Side-chain replacements in a nanobody modelled against a peptidase A2 domain-containing protein

The target was a peptidase A2 domain-containing protein from the Terrabacteria group.

Target sequence, possibly a single domain of the protein: MNTVIHLSNSDLPFIEIIVYYNNKSIRLPRVLIDTGSSSTILKLDLVEEIGLTVELDDVLGTISGVGGSEFVFFKTVDAIEINDFRIENFQVDIGTMNYGINIDGIIGMDFLLRARGIIDLNELILICK

Starting nanobody (VHH), numbered sequentially along the chain: EVQLVESGGGVVQPGRSLRLSCAASGFTDSNYDDHWVRQAPGKGLEWIGNIDDDGDTNYNPSLKSLVTISRDDSTNTLYLQMNSLRAEDTAIYYCAKVEGNSSDREHRGGTTYWGKGTLVTVSS

In silico complex, binder last:
């Protein structure tokens, strides 16, 4: 299954995903493919619409990057869908993601490995098996 | 046995300031990230900010100009200073301690301890 990678003006690779949670879904059109991230992260302000908010008994954490540390909490979404490819019961981080660039989330190595993803930069496609 | 007890809540008029405290007892000398979280009536929990074991703070961008988090290590007390309070700041305020290491390049989750909360009502 293939999806088109859209390059930003800074040549960053973006795809669209759909996230399913508690019988609701949200379309996230600007999700960065980031092989440098061990985890998949969704933007809190966007996914709050489908009920992905921090709750008592949630596991809290932080993630660290070159720009500092960021608060996250962990959720298992019902599914992540890219075109016709779907992974169910997938754990994601939910974070504020205020990085000064317009992104809706990050698809990290956790998703890419489970999807057996192939990033074809020549054809600008992501292949999921 | 570990305990987190929030205090300093109550009824306060709009425009005023309030400082909440979170007294911690029974915790080991491990590294902890300390957090403040709130829940407004009929809404989900909203993260306010944290302070790590090095004293570095991070804040929810929507609240950044209104709040300050600090900690007194000699008394094991976490503080939340809130300024220019509005009716929408009415909520139950919780502190939380996350045991483990949050300084690595990868995300960390660990045992999370929650307080019981303290109610702040902003009302004229």
């Amino acid at each position: 299954m293939n999806t088109v990678i859209h390059l930003s003006n800074s040549d960053l690779p973006f795809i669209e995903i759909i996230v399913y949670y508690n019988n609701k879904s949200i379309r996230l059109p600007r999700v960065l493919i980031d092989t440098g991230s061990s985890s998949t992260i969704l933007k809190l302000d966007l996914v709050e619409e489908i009920g992905l908010t921090v709750e008592l008994d949630d596991v809290l954490g932080t993630i660290s990057g070159v720009g500092g540390s960021e608060f996250v909490f962990f959720k298992t979404v019902d599914a992540i869908e890219i075109n016709d490819f779907r992974i169910e019961n997938f754990q994601v981080d939910i974070g504020t993601m205020n990085y000064g660039i317009n992104i809706d989330g990050i698809i990290g190595m956790d998703f890419l490995l489970r999807a057996r993803g192939i990033i074809d930069l020549n054809e600008l496609i992501l292949i999921c098996k | 046995e570990v305990q987190l007890v929030e205090s300093g809540g109550g009824v306060v008029q709009p425009g005023r300031s309030l400082r909440l405290s979170c007294a911690a007892s029974g915790f080991t000398d491990s590294n902890y990230d300390d957090h403040w979280v709130r829940q407004a009536p009929g809404k989900g929990l909203e993260w306010i900010g944290n302070i790590d074991d090095d004293g570095d703070t991070n804040y929810n961008p929507s609240l950044k100009s209104l709040v300050t988090i600090s900690r007194d290590d000699s008394t094991n007390t976490l503080y939340l200073q809130m300024n220019s309070l509005r009716a929408e700041d009415t909520a139950i305020y919780y502190c939380a301690k996350v045991e483990g290491n949050s300084s690595d390049r990868e995300h960390r989750g660990g045992t999370t301890y929650w307080g019981k909360g303290t109610l702040v009502t902003v009302s004229s």

All structures were predicted, and each effect reflects a computed rating of the interface, not a measurement.

In trial 1, the CDR3 replacement T112K was predicted to be harmful and was not kept. Binder Thr112 had rested against target Leu60. The lysine variant could not be placed reliably on the target, so its contacts offered no explanation.

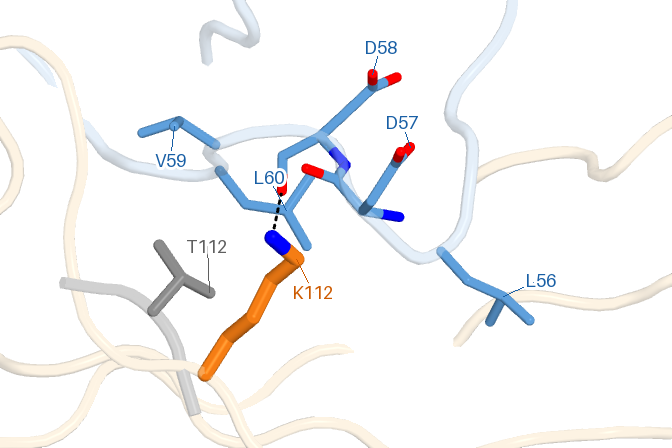
T112K beside target residues Leu56 to Leu60, with the old side chain in gray, the new one in orange and the target's residues in blue. Here and below, any dashes link polar atoms that lie close in one sampled model; the discussion ignores those that don't recur across predictions.

Trial 2 introduced V98T in CDR3, and predicted binding was improved. Binder Val98 had made a nonpolar contact with target Leu60, whereas threonine formed a hydrogen bond to that residue's backbone. The two side chains are nearly the same shape, so the gain probably came from the hydroxyl finding a main-chain partner. This variant became the parent sequence, on which subsequent replacements were made.

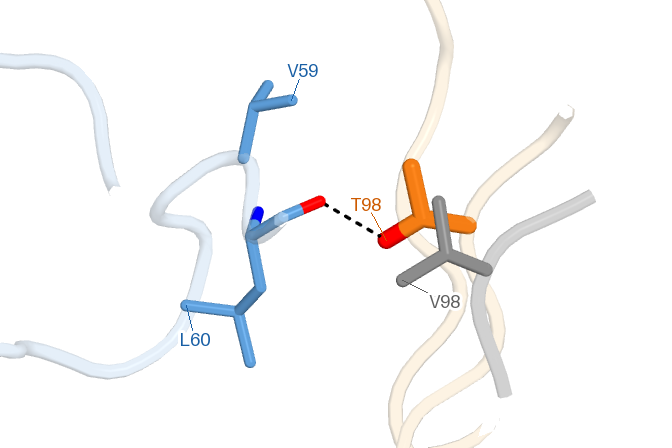
V98T with target Val59 and Leu60.

D33E, in CDR1, scored above the parent sequence in trial 3. Binder Asp33 already had a hydrogen bond to target Thr62. Glutamate kept it, added another to the Thr62 backbone and lay against target Gly61 and Thr62. The extra methylene appeared to bring the same acidic group within better reach of this strand. Glu33 was carried forward.

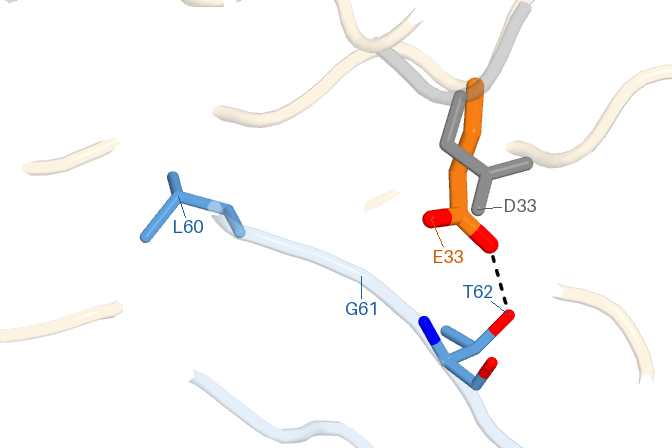
D33E with target Leu60, Gly61 and Thr62.

With T112R in trial 4, predicted binding was reduced. In the current parent sequence, binder Thr112 was hydrogen-bonded to the backbone of target Leu60. Arginine instead bonded to the backbone of target Asp57 and leaned on Val59 in the same loop, while binder Arg105 gained a contact with target Ser39. These additions apparently did not make up for the lost bond, and Thr112 was retained.

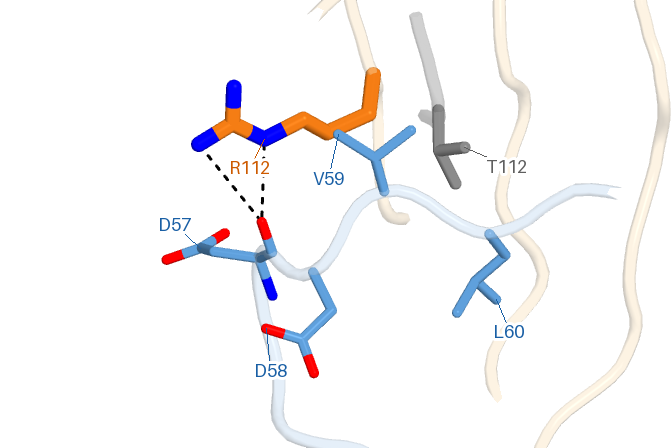
T112R with target residues Asp57 to Leu60.

Trial 5 tested T112V, which scored far below the parent sequence and was discarded. No dependable binding arrangement emerged for the variant. Valine preserves the size and branching of threonine but lacks its hydroxyl, which suggested that the hydrogen bond to the target Leu60 backbone mattered more than shape alone.

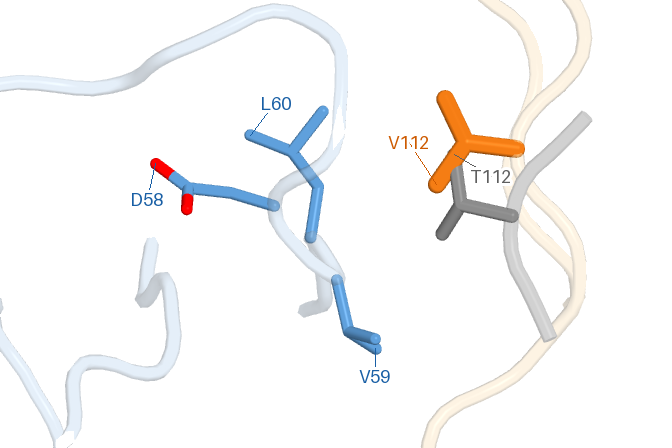
T112V with target Asp58, Val59 and Leu60.

In trial 6, the CDR3 replacement R108N left predicted binding essentially unchanged. Binder Arg108 had lain against target Phe74, bonded to the Gln91 backbone and formed salt bridges with target Asp93 and Asp110. Asparagine made no persistent contact. The lost interactions evidently contributed little overall, perhaps because exposed charges are about as well satisfied by water. The parent sequence kept Arg108.

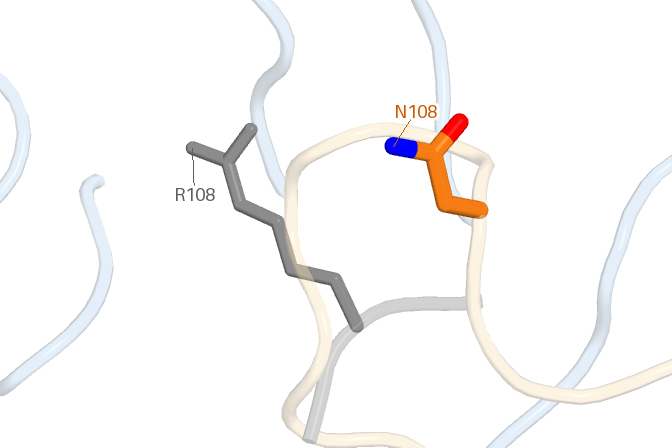
R108N, with the old binder laid onto the new pose and no target residue near enough to be drawn.

Trial 7 combined E33T in CDR1 with T112R in CDR3, and the pair was predicted to be very harmful. It removed the binder side chains that had bonded to target Thr62 and the Leu60 backbone, and the resulting complex was too uncertain to interpret. T112R alone had cost less, so shortening Glu33 probably added to the damage, although E33T was not tested by itself. Neither replacement was kept.

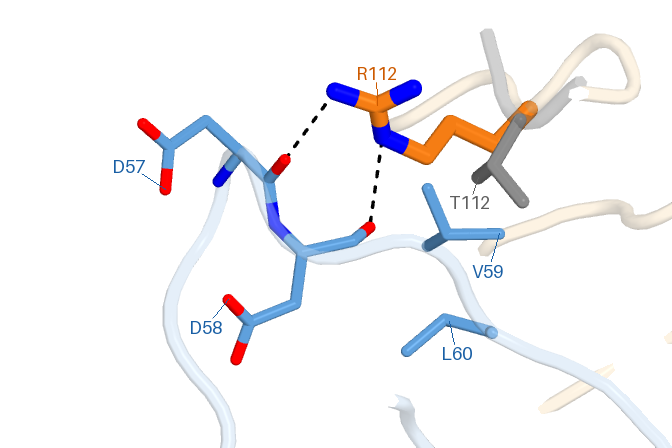
T112R in the E33T/T112R variant, with target residues Asp57 to Leu60.

T98W and R108N, both in CDR3, together scored far below the parent sequence in trial 8 and were dropped. The variant had no reliable placement on the target. Because R108N alone had been predicted to be harmless, tryptophan was the likelier cause. Its large ring may not have fitted where the compact binder Thr98 had bonded to the backbone of target Leu60.

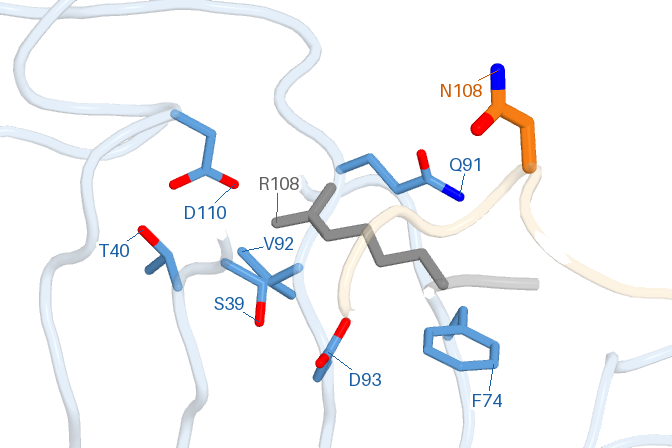
R108N in the T98W/R108N variant, laid onto the earlier design's pose, with target residues including Phe74, Gln91, Asp93 and Asp110.

Trial 9 made the CDR1 replacement H35A, which reduced predicted binding. The ring of binder His35 had fitted against target Leu60, Gly61 and Phe71, whereas alanine only grazed Leu60. Binder Glu33 also lost its contact with target Gly61, although binder Thr112 gained one with Leu60. Removing the ring probably left this largely nonpolar patch poorly covered, and His35 stayed.

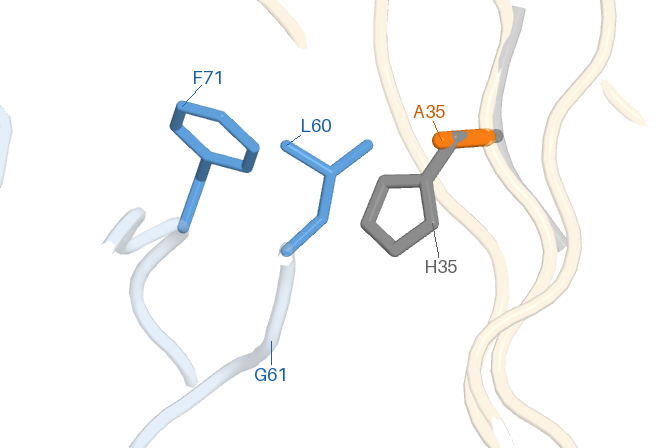
H35A with target Leu60, Gly61 and Phe71.

D104N, in CDR3, was predicted to be harmless in trial 10. Neither aspartate nor asparagine at this binder position held a lasting contact with the target, consistent with the charge being unimportant there. The parent sequence was left as it was.

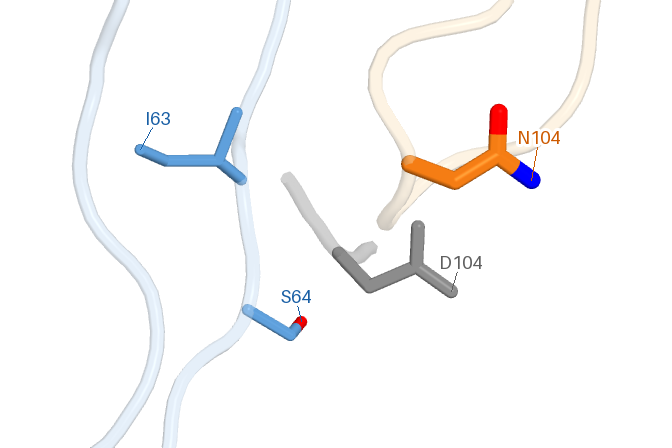
D104N with target Ile63 and Ser64.

In trial 11, S103P and G109N were made together in CDR3 and scored about level with the parent sequence. Binder Ser103 had only brushed target Thr62, Ile63 and Ser64, and binder Gly109 had been similarly marginal at target Val59 and Phe74. Neither new residue engaged the target consistently, so little seemed to have been lost or gained. The pair was not adopted.

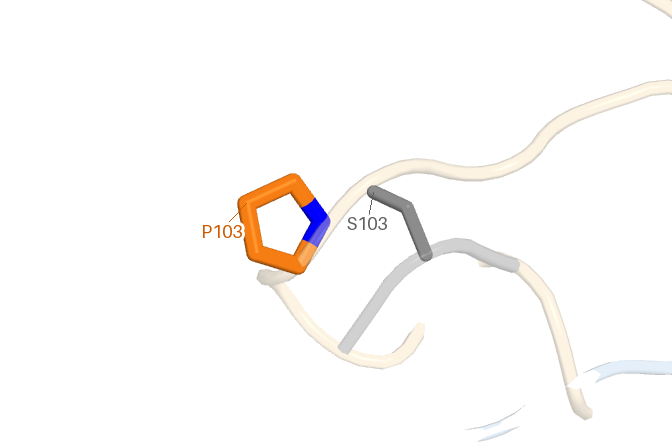
S103P in the S103P/G109N variant, with the old binder laid onto the new pose and no target residue near enough to be drawn.

Trial 12 introduced S102P in CDR3, a replacement predicted to be helpful. Binder Ser102 had made only glancing contact with target Gly61 and Thr62, while proline settled against target Phe74. Elsewhere, binder Thr112 gained packing with target Leu60, and binder His35 lost its contact with Gly61. The nonpolar proline ring suits an aromatic neighbour and may also have stiffened the loop in a useful shape. Pro102 entered the parent sequence.

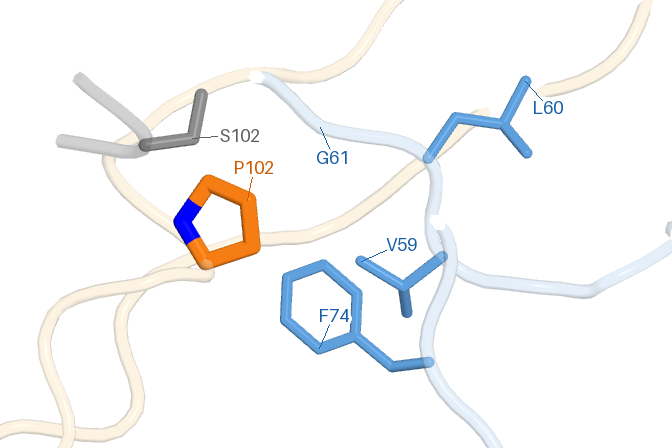
S102P with target Val59, Leu60, Gly61 and Phe74, the old binder laid onto the new pose.

After the CDR2 replacement N58L in trial 13, predicted binding was improved. Binder Asn58 had touched target Ser69, and leucine extended this contact to Glu70. Although both target residues are polar, their backbone and side-chain carbons offer surface for packing, and broader coverage of this strand plausibly explained the gain. Leu58 was retained in the binder.

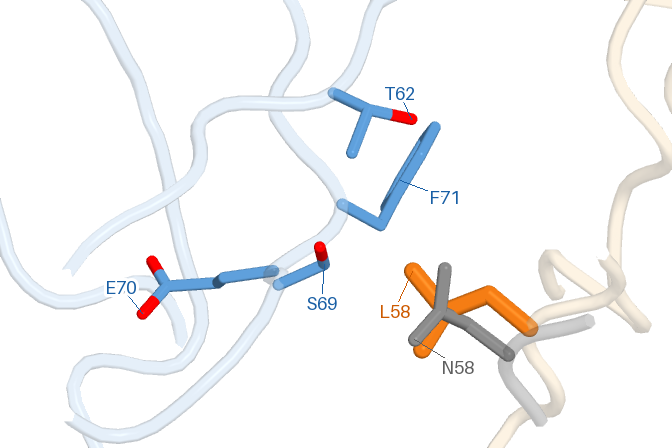
N58L with target Thr62, Ser69, Glu70 and Phe71.

Trial 14 tested G110Y in CDR3, and predicted binding was effectively unchanged. Binder Gly110 had skimmed target Val59, and even the much larger tyrosine only skimmed Val59 and Phe74. Nearby, binder Glu106 gained a backbone hydrogen bond to target Gln91, binder His107 met target Val59, and binder Arg108 formed a salt bridge with target Asp93. These extra contacts brought no evident benefit, and the replacement was not kept.

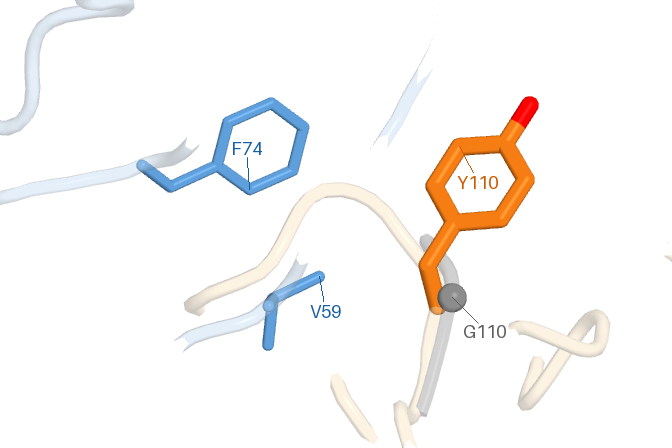
G110Y with target Val59 and Phe74.

L58T in CDR2 and T112F in CDR3 were paired in trial 15, and predicted binding was greatly reduced. Binder Thr58 still touched target Ser69 but no longer reached Glu70. Binder Phe112 spread over target Asp57, Asp58 and Val59, giving up both the packing and the hydrogen bond at Leu60. Binder His35 also lost target Phe71, and binder Asn50 lost its bond to target Thr62, although binder Arg108 gained the salt bridge to Asp93. The bulky ring may have displaced the interface, but the effects of the two replacements could not be separated. Both were rejected.

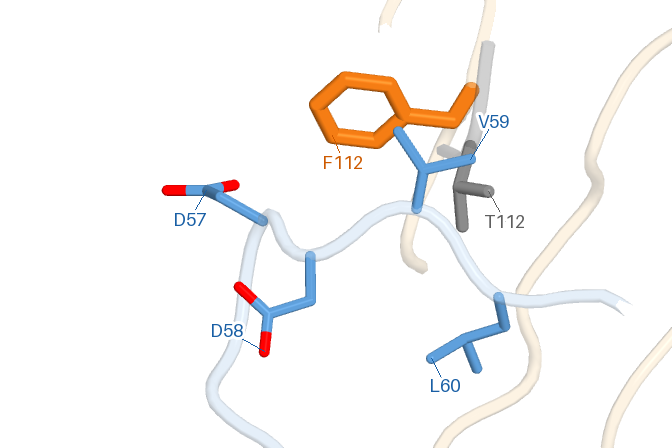
T112F in the L58T/T112F variant, with target residues Asp57 to Leu60.

In trial 16, the CDR3 replacements S103E and T112S together scored above the parent sequence, and both were kept. Binder Ser103 had lacked a stable contact, whereas glutamate bonded to target Ser39 and lay along Ile63 and Phe74, despite approaching the like charge of target Asp93. Binder Ser112 no longer packed against target Leu60 but preserved the bond to its backbone and the contact with Val59. The new glutamate contacts offered a possible explanation, but neither replacement was tested alone, so the gain belonged to the pair.

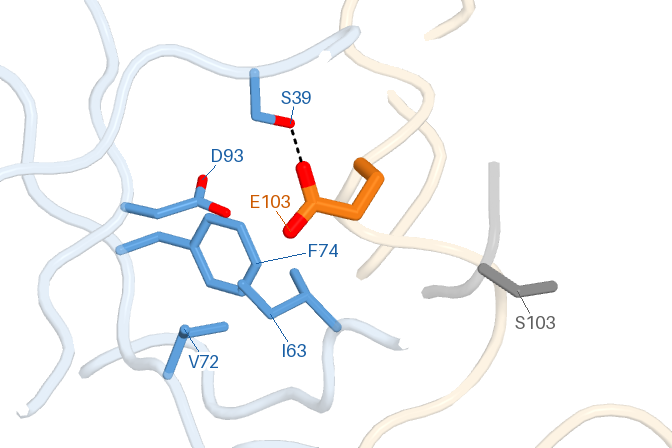
S103E in the S103E/T112S variant, with target Ser39, Ile63, Val72, Phe74 and Asp93, the old binder laid onto the new pose.

The best design carried D33E, N58L, V98T, S102P, S103E and T112S. It scored far above the starting nanobody, and its interface was predicted with confidence.

Final nanobody sequence: EVQLVESGGGVVQPGRSLRLSCAASGFTDSNYEDHWVRQAPGKGLEWIGNIDDDGDTLYNPSLKSLVTISRDDSTNTLYLQMNSLRAEDTAIYYCAKTEGNPEDREHRGGTSYWGKGTLVTVSS

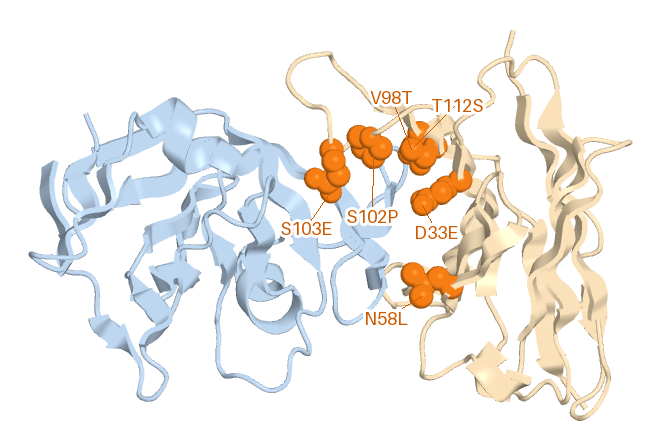
The whole final complex, with the target in pale blue, the binder in pale orange and the side chains that differ from the start as orange spheres.

Overall, the predictions favored a binder that hydrogen-bonded to the target strand from Leu60 to Thr62. This called for small hydroxyl-bearing side chains facing the Leu60 backbone, namely threonine at binder position 98 and serine or threonine at 112. Glutamate at 33 reached target Thr62, which binder Asn50 also bonded to.

Around these bonds, the predictions favored close packing, with binder His35 over target Leu60, Gly61 and Phe71, binder Leu58 along target Ser69 and Glu70, and binder Pro102 against target Val59 and Phe74. Binder Glu103, reaching target Ser39, Ile63 and Phe74, was favored in combination with Ser112. The binder's framework residues Leu45, Tyr94 and Trp114 gathered around target Leu56, and its Trp47 covered target Phe71, although none of these was varied.

The changes to avoid, by these predictions, were trading the hydroxyl at binder position 112 for a nonpolar or long basic side chain and truncating His35. Tryptophan at 98, threonine at 33 or 58, and phenylalanine at 112 were disfavored only as members of pairs. The replacements tried at binder positions 104 and 108 to 110 made little difference to predicted binding, even when salt bridges came or went.